The target is a bacterial peptidase, or possibly one domain of it: MIRNFRSRTLRRLMERGEARRIHPQHRARVRDILVRLNASATPDDMNLPGFRLHPLKGEQAGYWAVTVSANWRVIFRFEEGHAADVDYLDYH

The starting binder is a 75-residue minibinder: MSKEINEALDEIAEQAVEFIRKHGPNKEAIKFFVGDLLTKKYPKVFEKLLEEGYGFEEIFEEIRRRVKEKVKERQ

Folding the sequences together gives this model.
């Protein structure tokens, strides 16, 4: 399950259905990612076609990323079988 | 909740009951199966429920409630 969010945008979508702060073209993809992540217990559960699951390095060591679009990612870590600190970032 | 959405939620619950019959009542497997239905087969229904202000947990809990009712009706 998803334990908590760093992204207020993703938290509001998951808890209240509020999608207005997400670009319309990304909304379906973001929903799909969150549905899968909420059913996941390990990072490998997110290794789905097109998600481009990969570990992050440096300051974000311990996080994993999946692709929303060319620049946009959902990132997360796993703690005790739950997804945590779920965030939504624009990478240049 | 509109008639269209209610019919779709019943269809989803019915498919989940059949999944349980075939594969057993594993909660993680059921959650994954229902999630796939919402995202791959009923994306517009899922979108509409979210637009009406329902969160993910509310939507999944409503489907679970319908599954329990349908299991009871078959006993």
């Amino acid at each position: 399950m998803i334990r908590n969010f760093r992204s207020r945008t993703l938290r509001r979508l998951m808890e209240r259905g509020e999608a207005r702060r997400i670009h319309p073209q990304h909304r379906a993809r973001v929903r799909d990612i969150l549905v899968r992540l909420n059913a996941s217990a390990t990072p490998d559960d997110m290794n789905l076609p097109g998600f481009r699951l990969h570990p992050l390095k440096g300051e974000q060591a311990g996080y994993w990323a999946v692709t929303v679009s060319a620049n946009w990612r959902v990132i997360f870590r796993f703690e005790e079988g739950h997804a945590a600190d779920v965030d939504y970032l624009d990478y240049h | 909740m509109s008639k269209e959405i209610n019919e779709a939620l019943d269809e989803i619950a019915e498919q989940a009951v059949e999944f349980i019959r075939k594969h057993g009542p594993n909660k993680e497997a059921i959650k994954f199966f229902v999630g796939d239905l919402l995202t791959k087969k009923y994306p517009k229904v899922f979108e509409k429920l979210l637009e009406e202000g329902y969160g993910f947990e509310e939507i999944f809990e409503e489907i679970r409630r319908r599954v329990k009712e349908k299991v009871k009706e078959r006993q």

The site is mostly helical. One stretch of the target runs from L13 and M14 into a loop at G17. Another presents the nonpolar L34, V35 and A39 among the charged R31, D32 and R36 and the polar N38.

From helix 2 of the binder, K31 lies against target N38 and A39 and hydrogen-bonds to the N38 backbone, F32 rests on target R36, and T39 meets target D32 and V35. From helix 3, F46 covers target R31 and V35, and L50 touches target G17 and R31. From helix 4, F56 nestles among target L13, M14, L34 and V35, with a backbone hydrogen bond to M14, while E57 hydrogen-bonds to target N38. All structures and binding changes here are computed, not measured in the lab. Each mutant is compared with the parent sequence, meaning the best design up to that point.

In this model, E47Q with G53S appears to leave the binder far worse at binding the target. In the parent, E47 on helix 3 only grazes target R31, and the loop residue G53 grazes target R16. The mutant cannot be placed reliably on the target. Such light contacts do not explain so large a loss, and the two mutations cannot be judged separately.

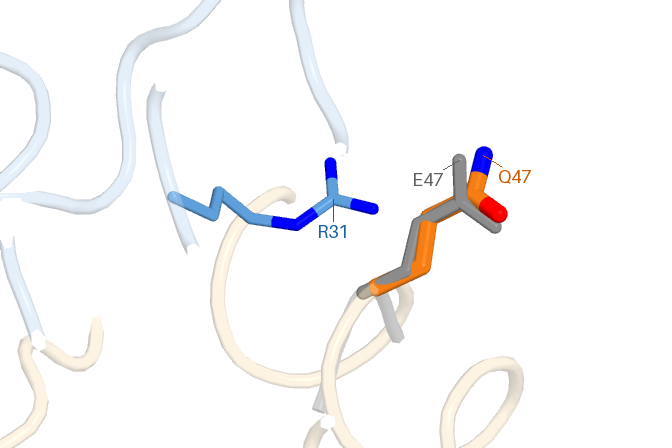
E47Q laid onto the parent's pose near target R31, with the old side chain gray, the new one orange and the target blue. Each close-up shows one of several predicted models, with close polar atoms joined by dashes; the discussion ignores those that don't recur across predictions.

Binding is evaluated for E47D with Y54P, a pair predicted to hurt it severely. Binder E47 and the loop residue Y54 sit at the fringe of the interface, the latter brushing target R16 and G17, yet no dependable complex emerges. Proline restricts the backbone and might distort the loop, though this mutant does not isolate it.

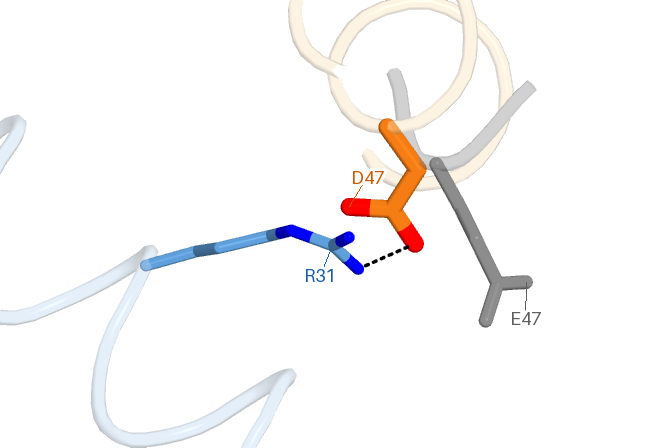
E47D, shown with target R31.

With F32Y and F46G in place, predicted binding falls steeply. The first mutation adds a hydroxyl to the ring resting on target R36, and the second removes the ring covering target R31 and V35. The model finds no convincing arrangement for the two chains. Glycine plausibly costs both packing and helix stability, but the tyrosine may contribute too.

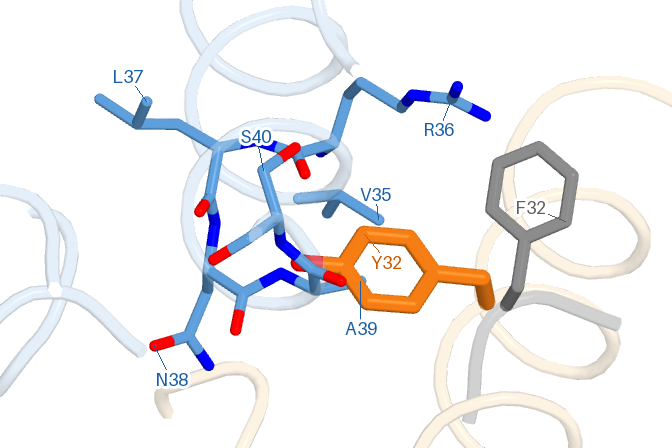
F32Y laid onto the parent's pose, with target V35, R36, L37, N38, A39 and S40.

The E57N substitution is predicted to enhance affinity for the target. Both the old and the new side chain hydrogen-bond from helix 4 to target N38, so a shorter, neutral amide may simply suit that partner better. Elsewhere, binder F56 gains contact with target R31, while binder K31 stops packing against target N38. E57N is carried forward into the parent sequence.

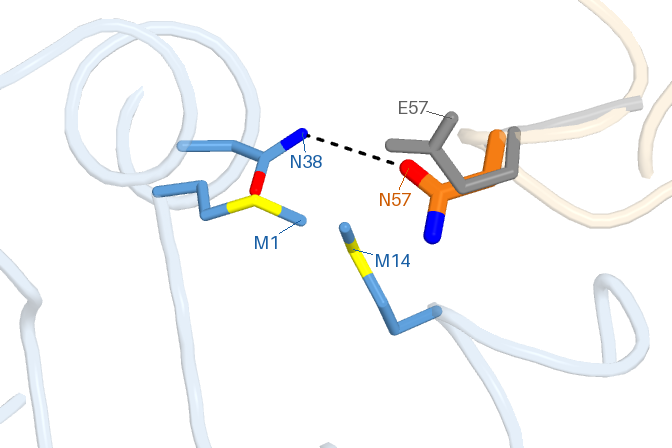
E57N, shown with target M1, M14 and N38.

The binder is next modified through F32E and G55S, and its modelled affinity drops sharply. In this parent, F32 lightly touches target R36, A39 and D45, while the loop residue G55 skims target M14 through G17. The mutant has no well-defined position. Glutamate could be repelled by target D45, and serine could crowd a closely fitting loop.

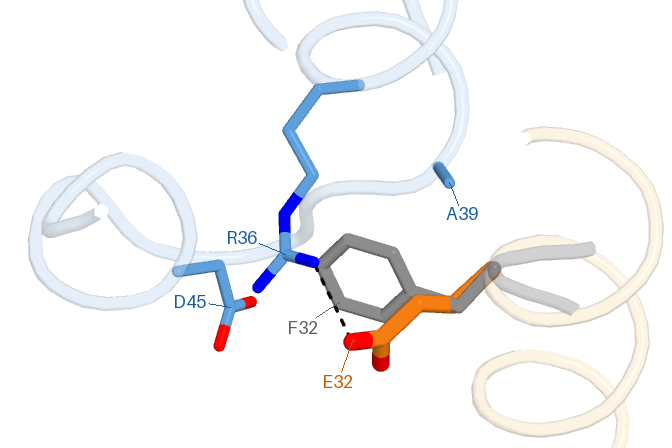
F32E, shown with target R36, A39 and D45.

Seemingly, the mutant with K31R and T39Y has a much lower predicted affinity than the parent sequence. Both mutations enlarge side chains on helix 2, where K31 lies against target A39 and T39 against target D32 and V35. Tyrosine may be too bulky for the threonine's space, but without a trustworthy complex the cause stays open.

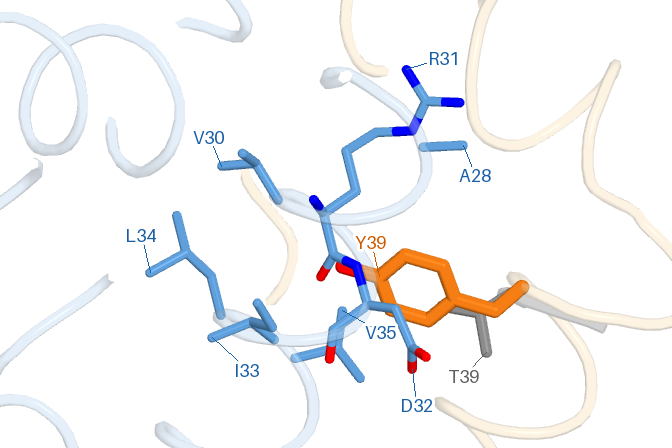
T39Y laid onto the parent's pose, with target residues including R31, D32 and V35.

In this model, E28K with T39I appears to make the binder better at binding. E28 on helix 2 only brushes target A39, whereas K28 lies against target D45 and forms a salt bridge with it. I39 keeps the threonine's contacts with target D32 and V35 and also reaches target R31. Either the charge pairing or the added packing could account for the gain. Both mutations enter the parent sequence.

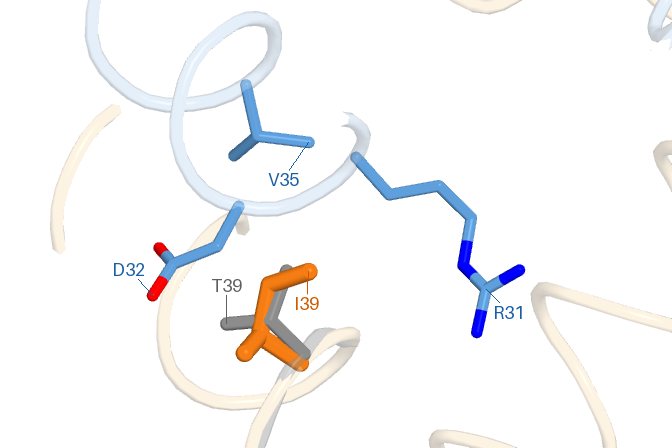
T39I, shown with target R31, D32 and V35.

Evaluated together, K31Q and Y54E hurt predicted binding. Like the lysine in this parent, Q31 touches target A39 and hydrogen-bonds to the backbone of target N38, and E54 grazes target R16 and G17 as the tyrosine does. The local contacts therefore do not explain the result, although the loss of binder N57's hydrogen bond to target N38 may matter.

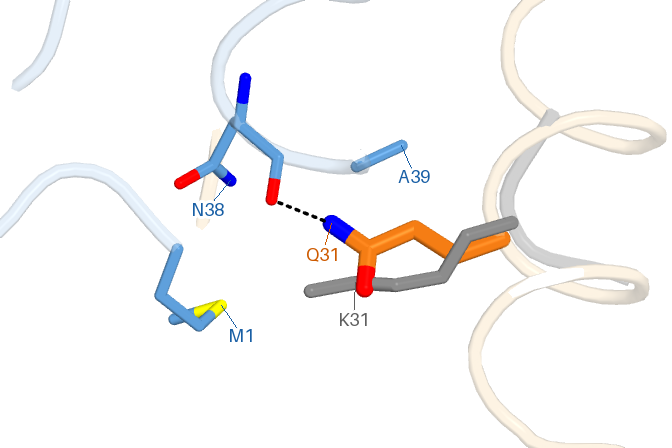
K31Q, shown with target M1, N38 and A39.

With K28E and K40D in place, computed binding falls. On helix 2, K40D removes a positive charge from beside target R36, which sounds useful, but the aspartate hardly engages that arginine. Meanwhile, K28E gives up the salt bridge to target D45, and binder N57 loses its bond to target N38. The result is consistent with the K28 salt bridge being worth keeping.

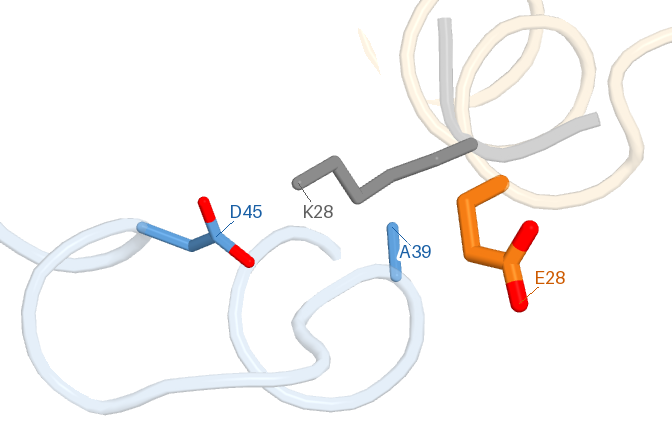
K28E, shown with target A39 and D45.

The K31D and F32E substitutions reduce predicted affinity. Binder D31 makes no lasting contact, giving up the lysine's hold on target N38 and A39. Where the F32 ring spreads over target R36, A39 and S40, glutamate only just reaches A39. The bond from binder N57 to target N38 also disappears. Two acidic side chains seem a poor replacement for the packing on this part of helix 2.

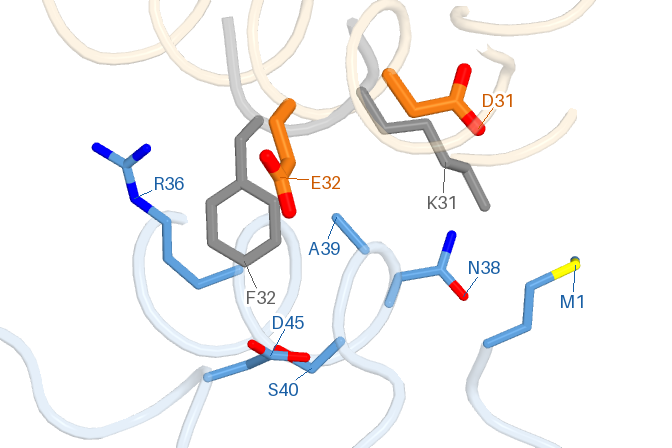
F32E and K31D, shown with target M1, R36, N38, A39, S40 and D45.

When the binder is modified through F46Y and L50I, its expected affinity falls a long way. In the parent, F46 and L50 both press on target R31, with F46 also on target V35 and L50 on target G17. The changes look conservative, yet the mutant finds no settled binding mode. This patch may have little room for an added hydroxyl, a branch nearer the backbone, or both.

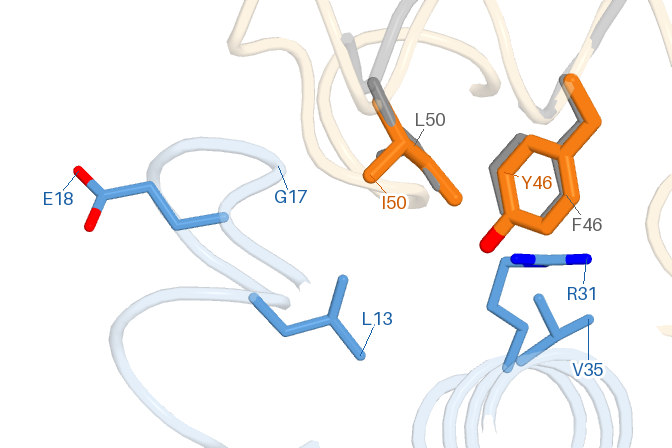
L50I and F46Y laid onto the parent's pose, with target L13, G17, E18, R31 and V35.

Compared with the parent sequence, the mutant with L50K and F56P seems to have far lower affinity in the model. Lysine brings a positive charge to a position facing target R31. Proline removes the ring seated among target L13, M14, R31, L34 and V35 and, lacking an amide hydrogen, may disrupt the backbone bond to M14. Both explanations are inferences, since the mutant's placement is uncertain.

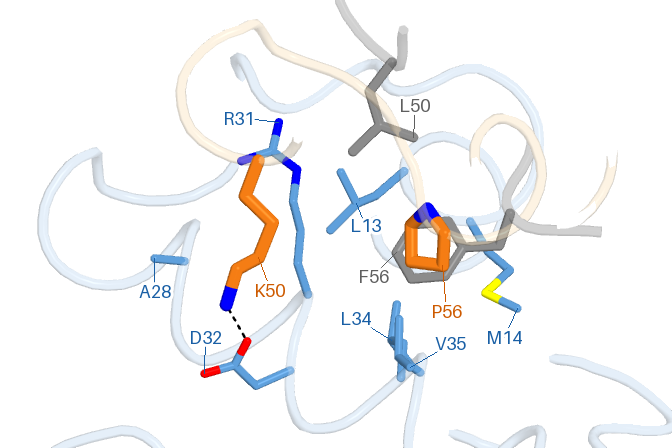
F56P and L50K, shown with target residues including L13, M14, R31, L34 and V35.

In this model, I39T with E47D appears to leave the binder better at binding the target. The restored T39 keeps target D32 and V35 but lets go of target R31. That arginine now forms a salt bridge with binder D47, where the longer glutamate makes only glancing contact. Binder F32 gains packing on target D45, while target R36 loses both a salt bridge with binder D36 and an unfavorable approach by binder K40.

The new salt bridge is a plausible source of the gain, though it is not tested alone. The result also suggests that proline is the main problem in the earlier pairing of E47D with Y54P. The parent sequence now carries K28, D47 and N57, with threonine back at position 39.

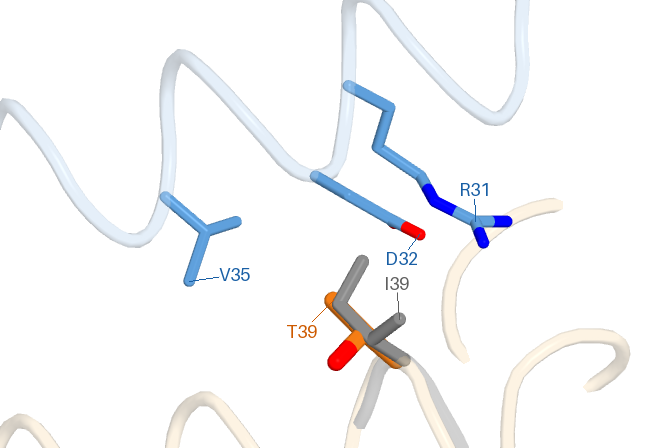
I39T, shown with target R31, D32 and V35.

Binding is evaluated for F46E, which is predicted to hurt it badly. The ring over target R31 and V35 gives way to a carboxylate, and the model can no longer seat the binder with any certainty. A nearby arginine does not always call for an acid: its side chain also offers surface to pack against, and beside a valine that packing seems to matter more.

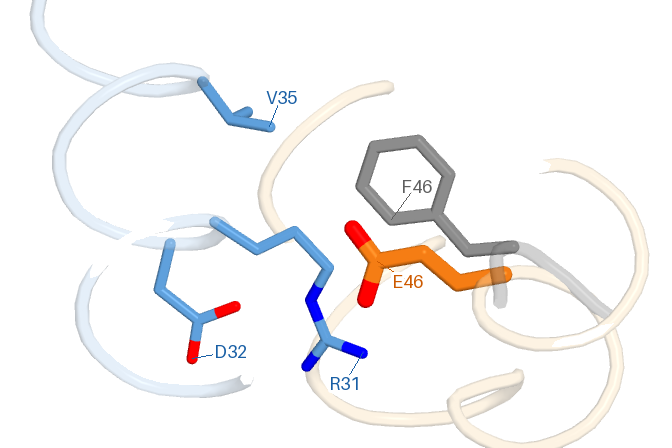
F46E laid onto the parent's pose, with target R31, D32 and V35.

With Y54A in place, predicted binding stays about level. The tyrosine only skims target R16 and G17, and with alanine the binder's loop makes a backbone-to-backbone hydrogen bond with target G17. The ring appears dispensable, or the new bond offsets its loss. With no clear gain, the parent sequence keeps Y54.

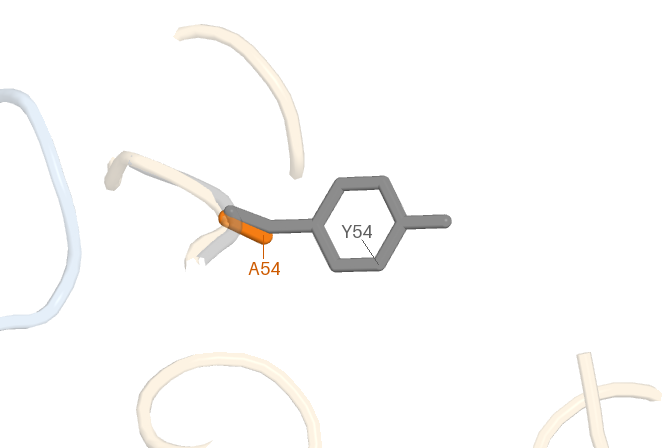
Y54A, with no target residue close enough to be drawn.

The L50N and G55D substitutions greatly reduce modelled affinity. Binder N50 still touches target G17 but trades packing on target R31 for a hydrogen bond, while binder D55 presses against target E15, acid against acid. Binder D36 also nears the like-charged target D32. New contacts from binder T39 to target D32 and from binder F60 to target V35 apparently do not compensate.

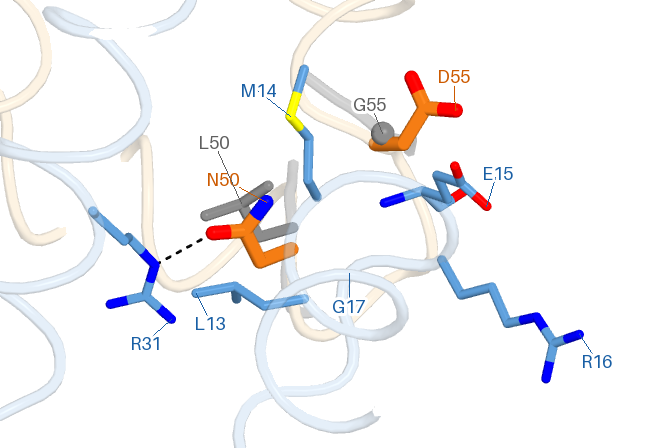
L50N and G55D, shown with target L13, M14, E15, R16, G17 and R31.

The binder is modified through F32A and L50K, and its computed affinity plunges. Alanine removes the ring lying across target R36, A39, S40 and D45, and lysine again replaces the leucine beside target G17 and R31. No credible complex results. Lost packing and charge repulsion are both reasonable causes, but their shares are unknown.

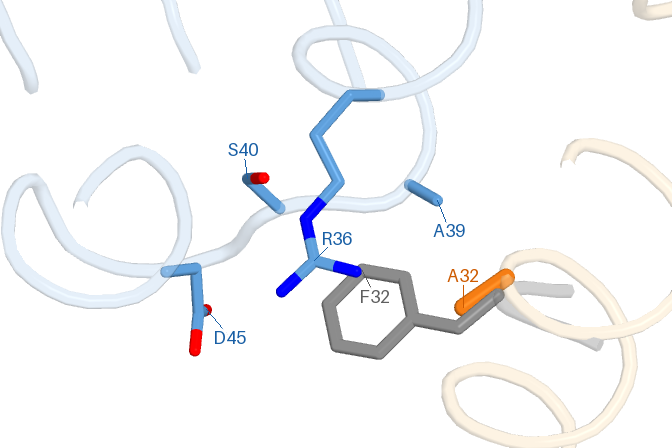
F32A laid onto the parent's pose, with target R36, A39, S40 and D45.

Seemingly, the F60A mutant's predicted affinity is about the same as that of the parent sequence. F60 on helix 4 has only a faint contact with target V35, and alanine has no steady one. Binder F32 also loses its packing on target S40, at no evident cost. Unlike F46, this phenylalanine appears peripheral. The mutation is not carried forward.

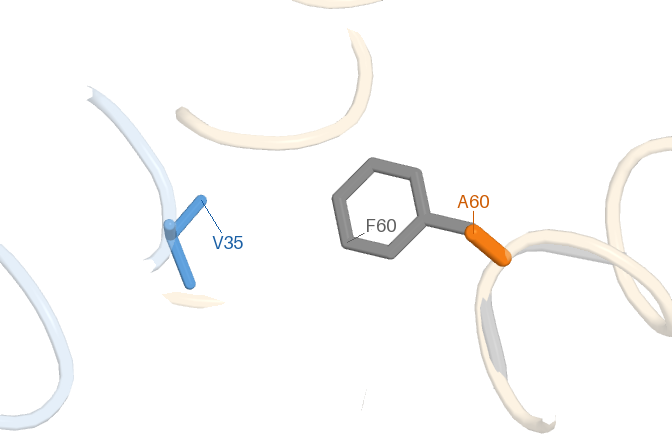
F60A, shown with target V35.

In this model, G55N appears to leave the binder much worse at binding. The glycine passes lightly along target M14 through G17, whereas asparagine rests against target E15. Binder L50 loses its packing on target R31, although binder F60 gains some on target V35. Since asparagine is neutral, charge repulsion is not needed to explain a loss here. More likely, the loop needs glycine's small size or backbone freedom, which would also fit the serine and aspartate mutants.

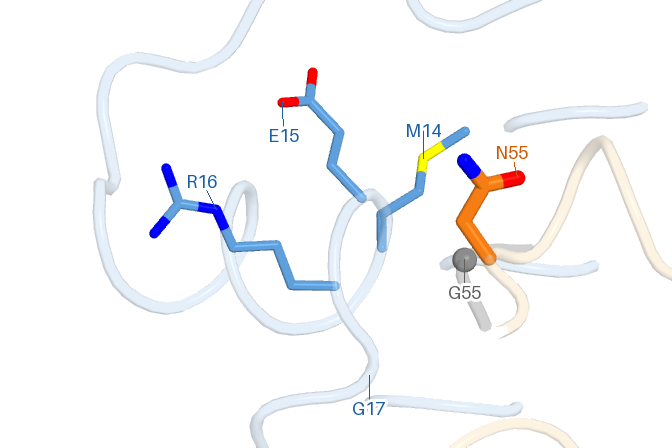
G55N, shown with target M14, E15, R16 and G17.

The best design of the series carries E28K, E47D and E57N, has a confidently modelled interface, and is predicted to bind far better than the start: MSKEINEALDEIAEQAVEFIRKHGPNKKAIKFFVGDLLTKKYPKVFDKLLEEGYGFNEIFEEIRRRVKEKVKERQ

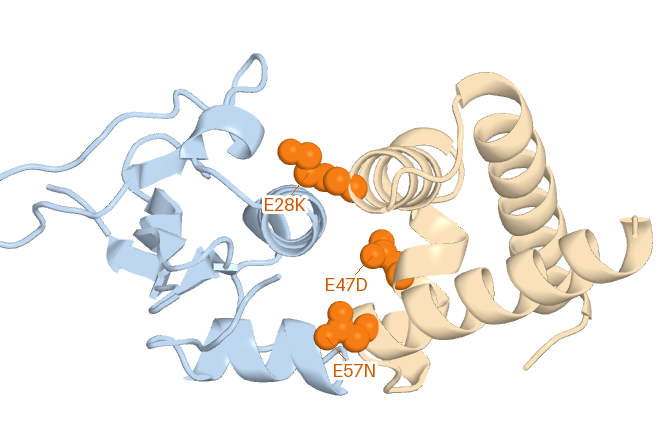
The whole final complex, with the target pale blue, the binder pale orange and the side chains that differ from the start as orange spheres.

For this target, the predictions favor a hydrophobic center with well-matched polar residues around it. In the center, binder F46 covers target R31 and V35, L50 meets target G17 and R31, and F56 sits among target L13, M14, R31, L34 and V35. Of these, only F46 is tested alone. Along helix 2, the favored design keeps an aromatic F32 over target R36 and A39, a long K31 against target A39, and a compact T39 on target D32 and V35.

Around that center, the predictions favor a lysine at binder position 28 for target D45, a short acid at 47 for target R31, and a neutral amide at 57 for target N38, with the most direct evidence for the amide. Binder positions 54 and 60 each tolerate alanine, whereas 55 is best left as glycine. The changes to avoid are an acid at 46 and a side chain at 55 and, on the weaker evidence of paired mutations, acids at 28, 31 and 32, a bulky ring at 39, replacements for L50, and proline at 54 or 56.